# Fitting a minibinder to a YtzH-like protein

How do you cover a greasy patch when its border is full of charge? This site on a YtzH-like protein sets leucine and isoleucine side chains among several carboxylates and an arginine, and any charge that loses its water needs a new partner.

Here is the target: MPISNQHKIGLLCDILKNQADEHYMTDDEASQITRLLQSLSNDPSVDQSIKQIIGEISEQHQLNHEPFLQENVEQWLTGMNQITFDSNTGHSPGNNYK

And here is our 64-residue starting minibinder: MEAFVDLFASLAEESDPLYRNYFRRRMGKFSKETVEMVLEALRNNPNARREYIEIAERALAALS

In silico complex, binder last:
Amino acid sequence: MPISNQHKIGLLCDILKNQADEHYMTDDEASQITRLLQSLSNDPSVDQSIKQIIGEISEQHQLNHEPFLQENVEQWLTGMNQITFDSNTGHSPGNNYK
Amino acid sequence: MEAFVDLFASLAEESDPLYRNYFRRRMGKFSKETVEMVLEALRNNPNARREYIEIAERALAALS
């Protein structure tokens, strides 16, 4: 039924990057972000460093369709050890399977 | 296989409409090559829900 915390973190990061790249956040994306933040914040198995970043995102999250700033998104993604590659170039400098 | 392909393949097992809506939106923005990679992963995943396969197939057809 529910996806893993690793996939939830990955999904959160994908949504954040996508809305920052588009300079636009849909109502569905805003709702999804809210749900992911609540789920990760309430789960005691989530690492404390991740929870601290989740708290920062929660403080800046707005349901009125304002996208997060690109520089904030980059910092959060780096702190959560997520995606550091250029889209569709095939370069994956970080921790990937190939 | 790229980590983002694994992520989107795992979403395809879920019935939650927010996951499906996000999946559909992202398939509409991916390149043809990326959609092909995701669709291949879905077809190889016995737990993938048919609705996600149909979404990816429609996105690929629109790029053709």
């Amino acid at each position: 039924m529910p996806i893993s915390n690793q996939h939830k973190i990955g999904l959160l990061c994908d949504i954040l990057k996508n809305q920052a790249d588009e300079h636009y956040m849909t109502d569905d994306e805003a709702s999804q972000i809210t749900r992911l933040l609540q789920s990760l914040s309430n789960d005691p198995s989530v690492d404390q460093s991740i929870k601290q970043i989740i708290g920062e995102i929660s403080e800046q999250h707005q349901l009125n369709h304002e996208p997060f700033l690109q520089e904030n998104v980059e910092q959060w993604l780096t702190g959560m050890n997520q995606i550091t590659f250029d889209s569709n170039t095939g370069h994956s400098p970080g921790n990937n399977y190939k | 296989m790229e980590a983002f392909v694994d992520l989107f393949a795992s979403l395809a097992e879920e019935s939650d409409p927010l996951y499906r809506n996000y999946f559909r939106r992202r398939m509409g923005k991916f390149s043809k090559e990326t959609v092909e990679m995701v669709l291949e992963a879905l077809r190889n995943n016995p737990n993938a829900r048919r609705e996600y396969i149909e979404i990816a197939e429609r996105a690929l057809a629109a790029l053709s």

The structures and binding effects we discuss are all predicted, and none is measured. Every mutation is made in the best binder so far, which we call the parent.

## 1. Phe4 to Trp and Ser10 to Asn

We begin in helix 1, where Phe4 rests on target Phe85 and Ser10 on target His7. Together, these mutations are predicted to weaken binding. Asn10 still meets His7, but Trp4 finds no lasting partner, the binder shifts, and its Phe8 leaves target Asp14. The larger ring may be responsible, though we cannot separate the two mutations.

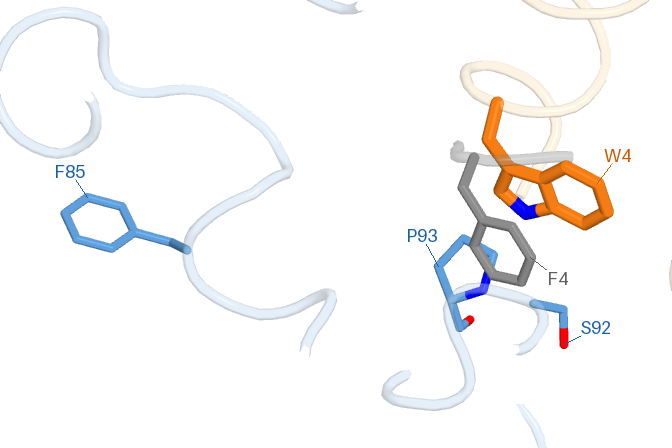
Phe4 (gray) to Trp (orange), with target Phe85, Ser92 and Pro93 in blue. Only one of the repeated predictions is pictured each time, with dashes for its possible hydrogen bonds; some don't hold up in repeat predictions, and the text doesn't count them.

## 2. Asn21 to His

Asn21, in helix 2, hydrogen-bonds to target Asp28. Given histidine, the model would expect essentially unaltered binding, so the parent stays. The ring only grazes Asp28, suggesting that the hydrogen bond contributes little.

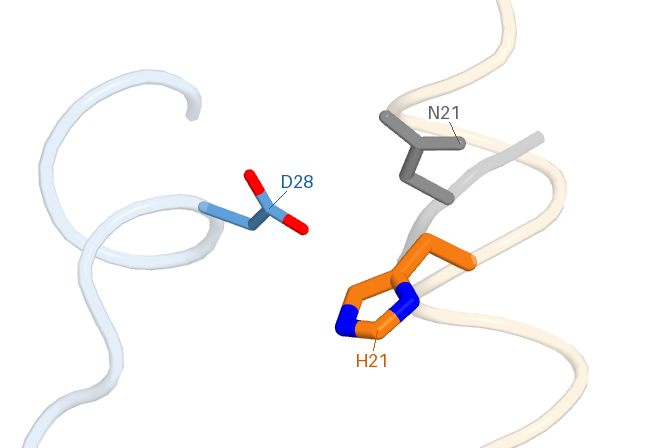
Asn21 to His, beside target Asp28.

## 3. Glu14 to Ser

Glu14 sits in a loop, leaning on target Ile3. Serine makes for a better predicted binder, and this mutant becomes the parent. Ser14 holds no steady contact, so contacts don't explain the gain. Shedding negative charge near an acidic target may help.

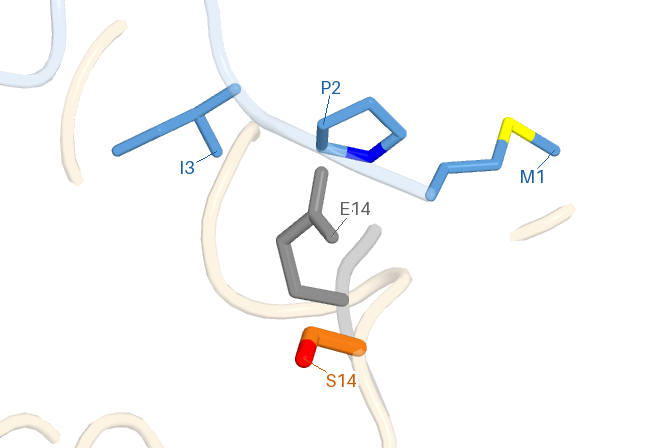
Glu14 to Ser, with target Met1, Pro2 and Ile3.

## 4. Arg26 to Gln and Lys29 to Ala

In helix 2, Arg26 forms a salt bridge with target Asp14 and touches Asn18, while Lys29 pairs with target Glu22. Replacing both greatly weakens predicted binding. The mutant cannot be placed reliably on the target, plausibly because both positive charges are gone.

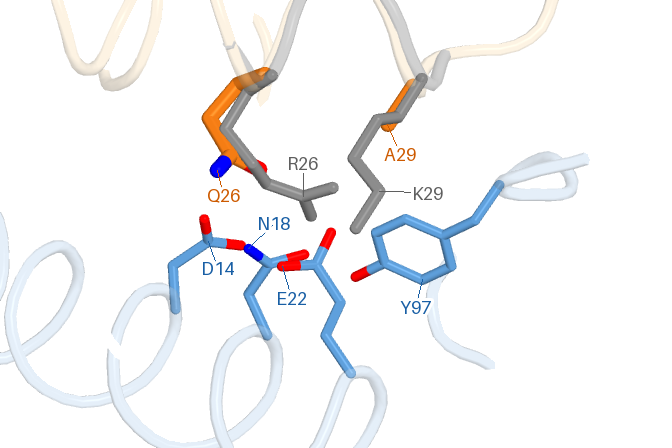
Arg26 to Gln and Lys29 to Ala, laid onto the parent's pose, with target Asp14, Asn18 and Glu22.

## 5. Phe8 to Tyr

Phe8, in helix 1, lies against target Asp14. With tyrosine, the model expects diminished binding. The hydroxyl does hydrogen-bond to Asp14, but the binder moves, and its Leu18 and Asn21 lose target Asp28. The new bond seems to cost a better overall fit.

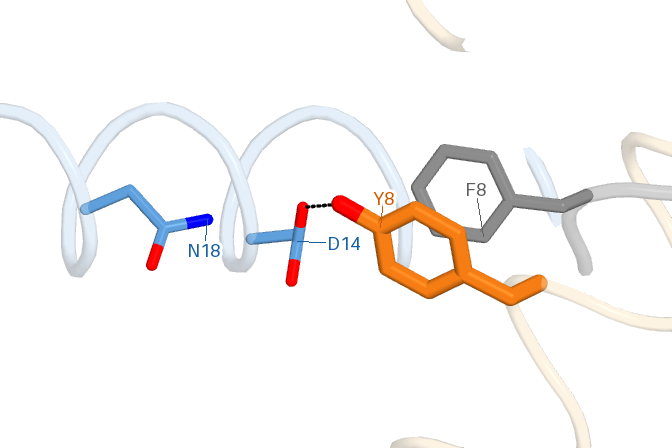
Phe8 to Tyr, with target Asp14 and Asn18.

## 6. Ser10 to Ala and Thr34 to Arg

Ser10 touches target His7, while Thr34, in helix 3, has no regular partner in this parent. The pair makes for a better binder in the model, and we carry both forward. Ala10 stays on His7, binder Asp6 joins it, and Arg34 brushes target Phe85. Alanine may steady the helix and arginine may suit the target's charge, but neither is tested alone.

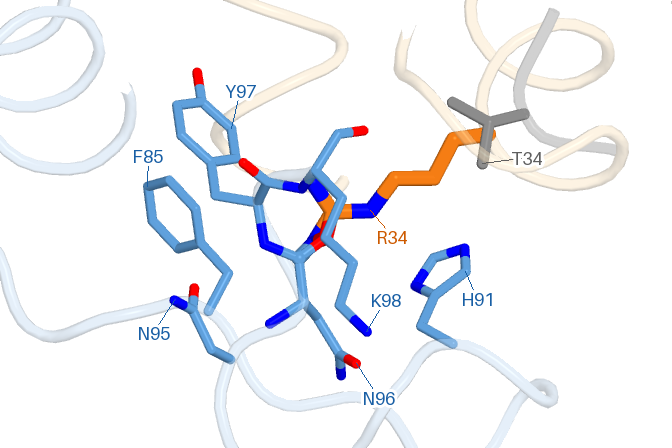
Thr34 to Arg, with target Phe85, His91 and Tyr97.

## 7. Asp16 to Glu

From its loop, Asp16 makes a salt bridge to target Arg35. Lengthening it to glutamate is predicted to weaken binding. The bridge survives, although binder Asp6 slips off target His7. Perhaps the shorter side chain sets a better spacing.

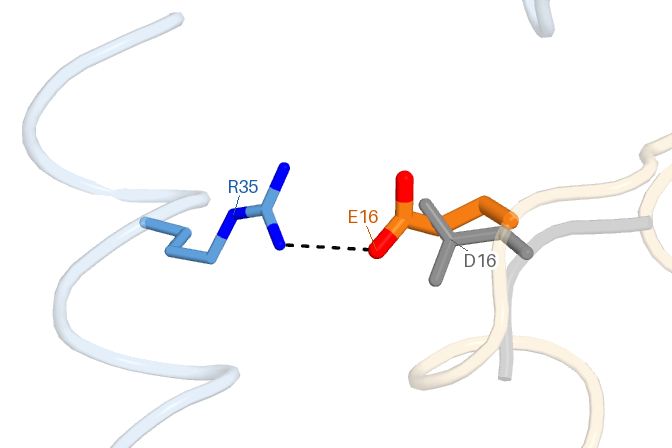
Asp16 to Glu, beside target Arg35.

## 8. Leu18 to Glu

Leu18, in helix 2, nestles among target Asp28, Gln32 and Arg35. Given glutamate, the model would expect sharply diminished binding. Glu18 keeps Gln32 and pairs with Arg35, but binder Asp16 loses its own bridge to that arginine. We have probably just traded bridges while giving up packing and bringing a like charge toward Asp28.

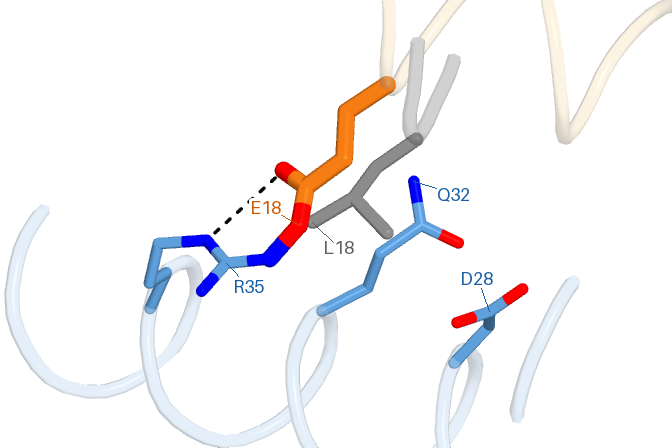
Leu18 to Glu, with target Asp28, Gln32 and Arg35.

## 9. Arg26 to His

Arg26 pairs with target Asp14 and hydrogen-bonds to target Asn18. Histidine makes for a far worse predicted binder. No dependable binding arrangement emerges, presumably because histidine is short and mostly neutral.

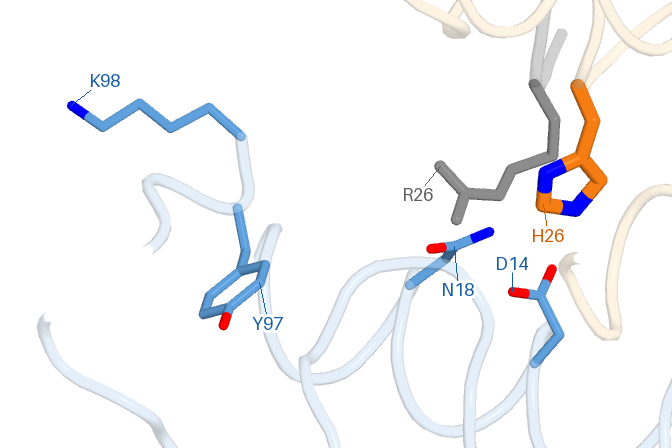
Arg26 to His, with target Asp14 and Asn18.

## 10. Arg34 to Trp

Arg34 only skims target Phe85. Tryptophan greatly weakens computed binding. The indole does settle against Phe85, but the binder shifts, its Asp6 leaving target His7 and its Phe8 leaving target Asp14. Packing at the edge apparently pulls helix 1 out of place.

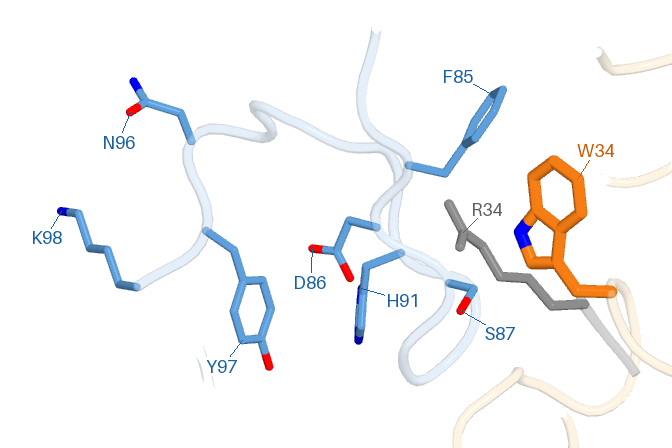
Arg34 to Trp, with target Phe85, Asp86 and His91.

## 11. Phe30 to Asp

Phe30, in the loop after helix 2, has no persistent contact with the target. With aspartate, expected binding is much diminished. The model finds no convincing placement for this mutant. The ring may support the binder's own fold, a job a carboxylate would do poorly.

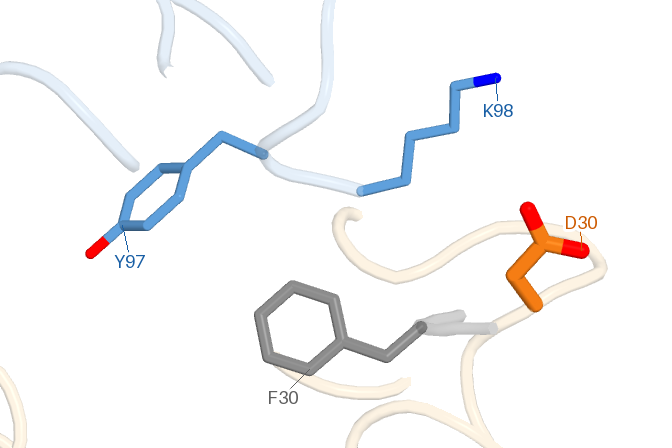
Phe30 to Asp, laid onto the parent's pose, with target Tyr97 and Lys98.

## 12. Phe30 to Trp and Ser31 to Thr

Neither of these loop residues steadily touches the target. Enlarging both makes for a worse predicted binder. The new side chains find no partner either, while binder Asp6 loses target His7 and binder Leu7 loses target Gly10. Either mutation might disturb how the binder's helices sit together.

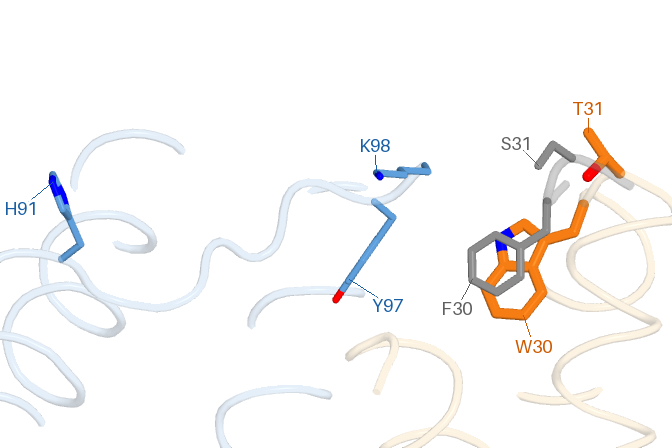
Phe30 to Trp and Ser31 to Thr, with target His91, Tyr97 and Lys98.

## 13. Glu2 to Pro

Glu2 lies just ahead of helix 1, without a lasting target contact. Proline is predicted to strengthen binding, giving us a new parent. Pro2 has no steady partner either, though the backbone of binder Leu18 gains a hydrogen bond to target Gln32. The effect looks indirect, perhaps from a firmer helix start or less negative charge.

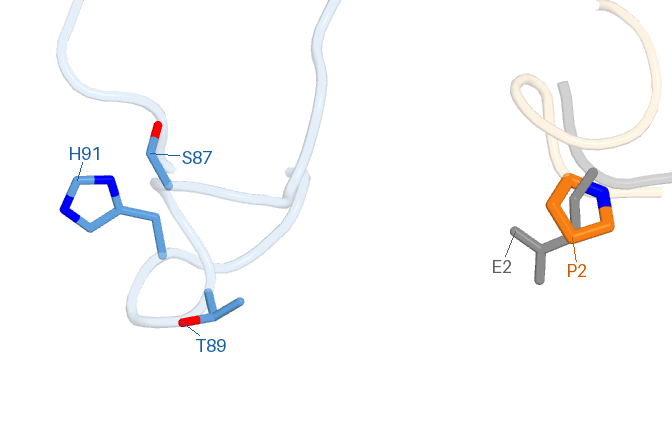
Glu2 to Pro, with target Ser87, Thr89 and His91.

## 14. Tyr19 to Trp

Tyr19, in helix 2, covers target Ile3, Leu11 and Gln32. Given tryptophan, the model would expect greatly diminished binding. Trp19 gives up Ile3 and reaches target Ile15 and Leu36, while binder Leu18 loses target Arg35 and binder Tyr22 loses target Leu11. The bulkier ring probably pries its neighbours away.

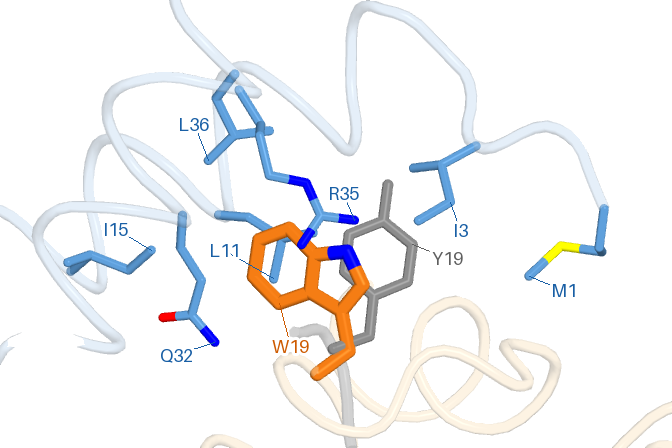
Tyr19 to Trp, with target Ile3, Leu11, Ile15, Gln32 and Leu36.

## 15. Arg26 to Lys

We return to Arg26, which holds target Asp14 and Asn18. Lysine makes for a worse binder in the prediction. It keeps the salt bridge and hydrogen bond but no longer lies against Asn18, and binder Phe8 loses target Asp14. Arginine's broad, flat tip seems to offer more than charge.

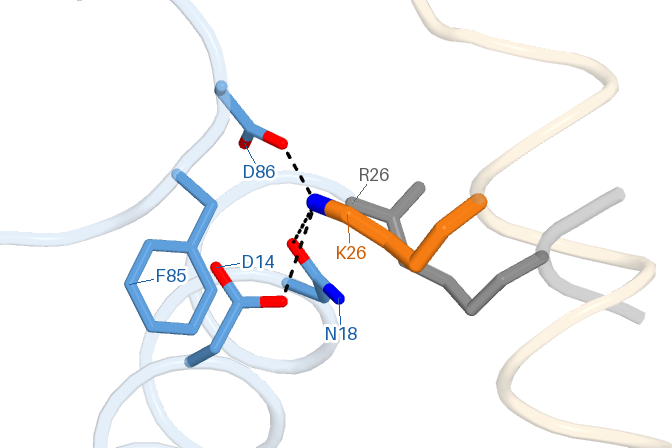
Arg26 to Lys, with target Asp14, Asn18, Phe85 and Asp86.

## 16. Ala10 to Ser and Arg26 to Lys

Ala10 rests on target His7, and Arg26 again engages target Asp14 and Asn18. The two mutations weaken modelled binding. Ser10 keeps His7, while Lys26 retains only the salt bridge. Lysine alone is already unfavorable, so it may account for the loss, and serine's share is unclear.

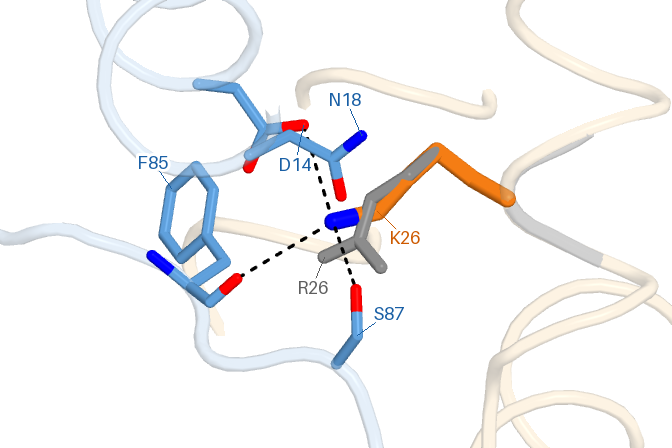
Arg26 to Lys, with the parent laid onto the mutant's pose, near target Asp14 and Asn18.

## What this target asks of a binder

The best design is mutant 13, predicted to bind far better than the start. It carries Glu2 to Pro, Ser10 to Ala, Glu14 to Ser and Thr34 to Arg.

Here is its sequence: MPAFVDLFAALAESSDPLYRNYFRRRMGKFSKERVEMVLEALRNNPNARREYIEIAERALAALS

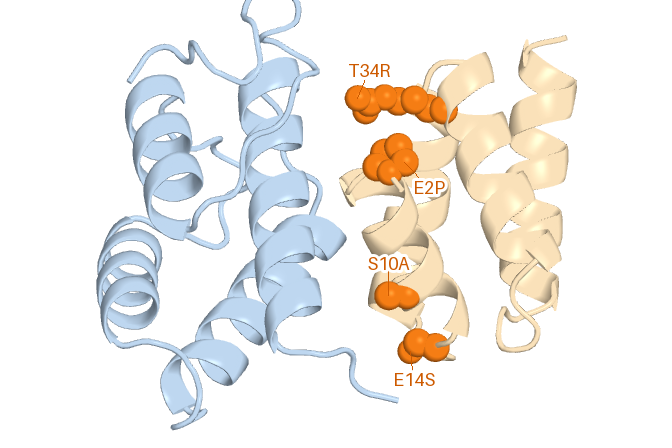
The final complex, with the target pale blue, the binder pale orange and the side chains changed from the start as orange spheres.

The predictions favor a close-fitting nonpolar center. Binder Leu7, Leu11, Tyr19 and Tyr22 surround target Leu11, while binder Leu18 lies along target Gln32 and Arg35. Of these, only positions 18 and 19 are tested, and both prefer the original residue. Nearby, binder Phe8 rests on target Asp14, and binder Asp6 and Ala10 meet target His7.

Around that center, they favor matched charges of suitable shape: binder Arg26 for target Asp14, binder Arg25 for target Glu22 and Glu29, binder Lys29 for target Glu22, and the binder's short Asp16 for target Arg35. Away from the contacts, they favor Pro2, Ser14 and Phe30 in the binder.

They disfavor losing arginine at 26, placing acids at 18 or 30, and placing tryptophan at 19 or 34. In these models, a new contact is seldom worth having if it unseats the rest of the interface.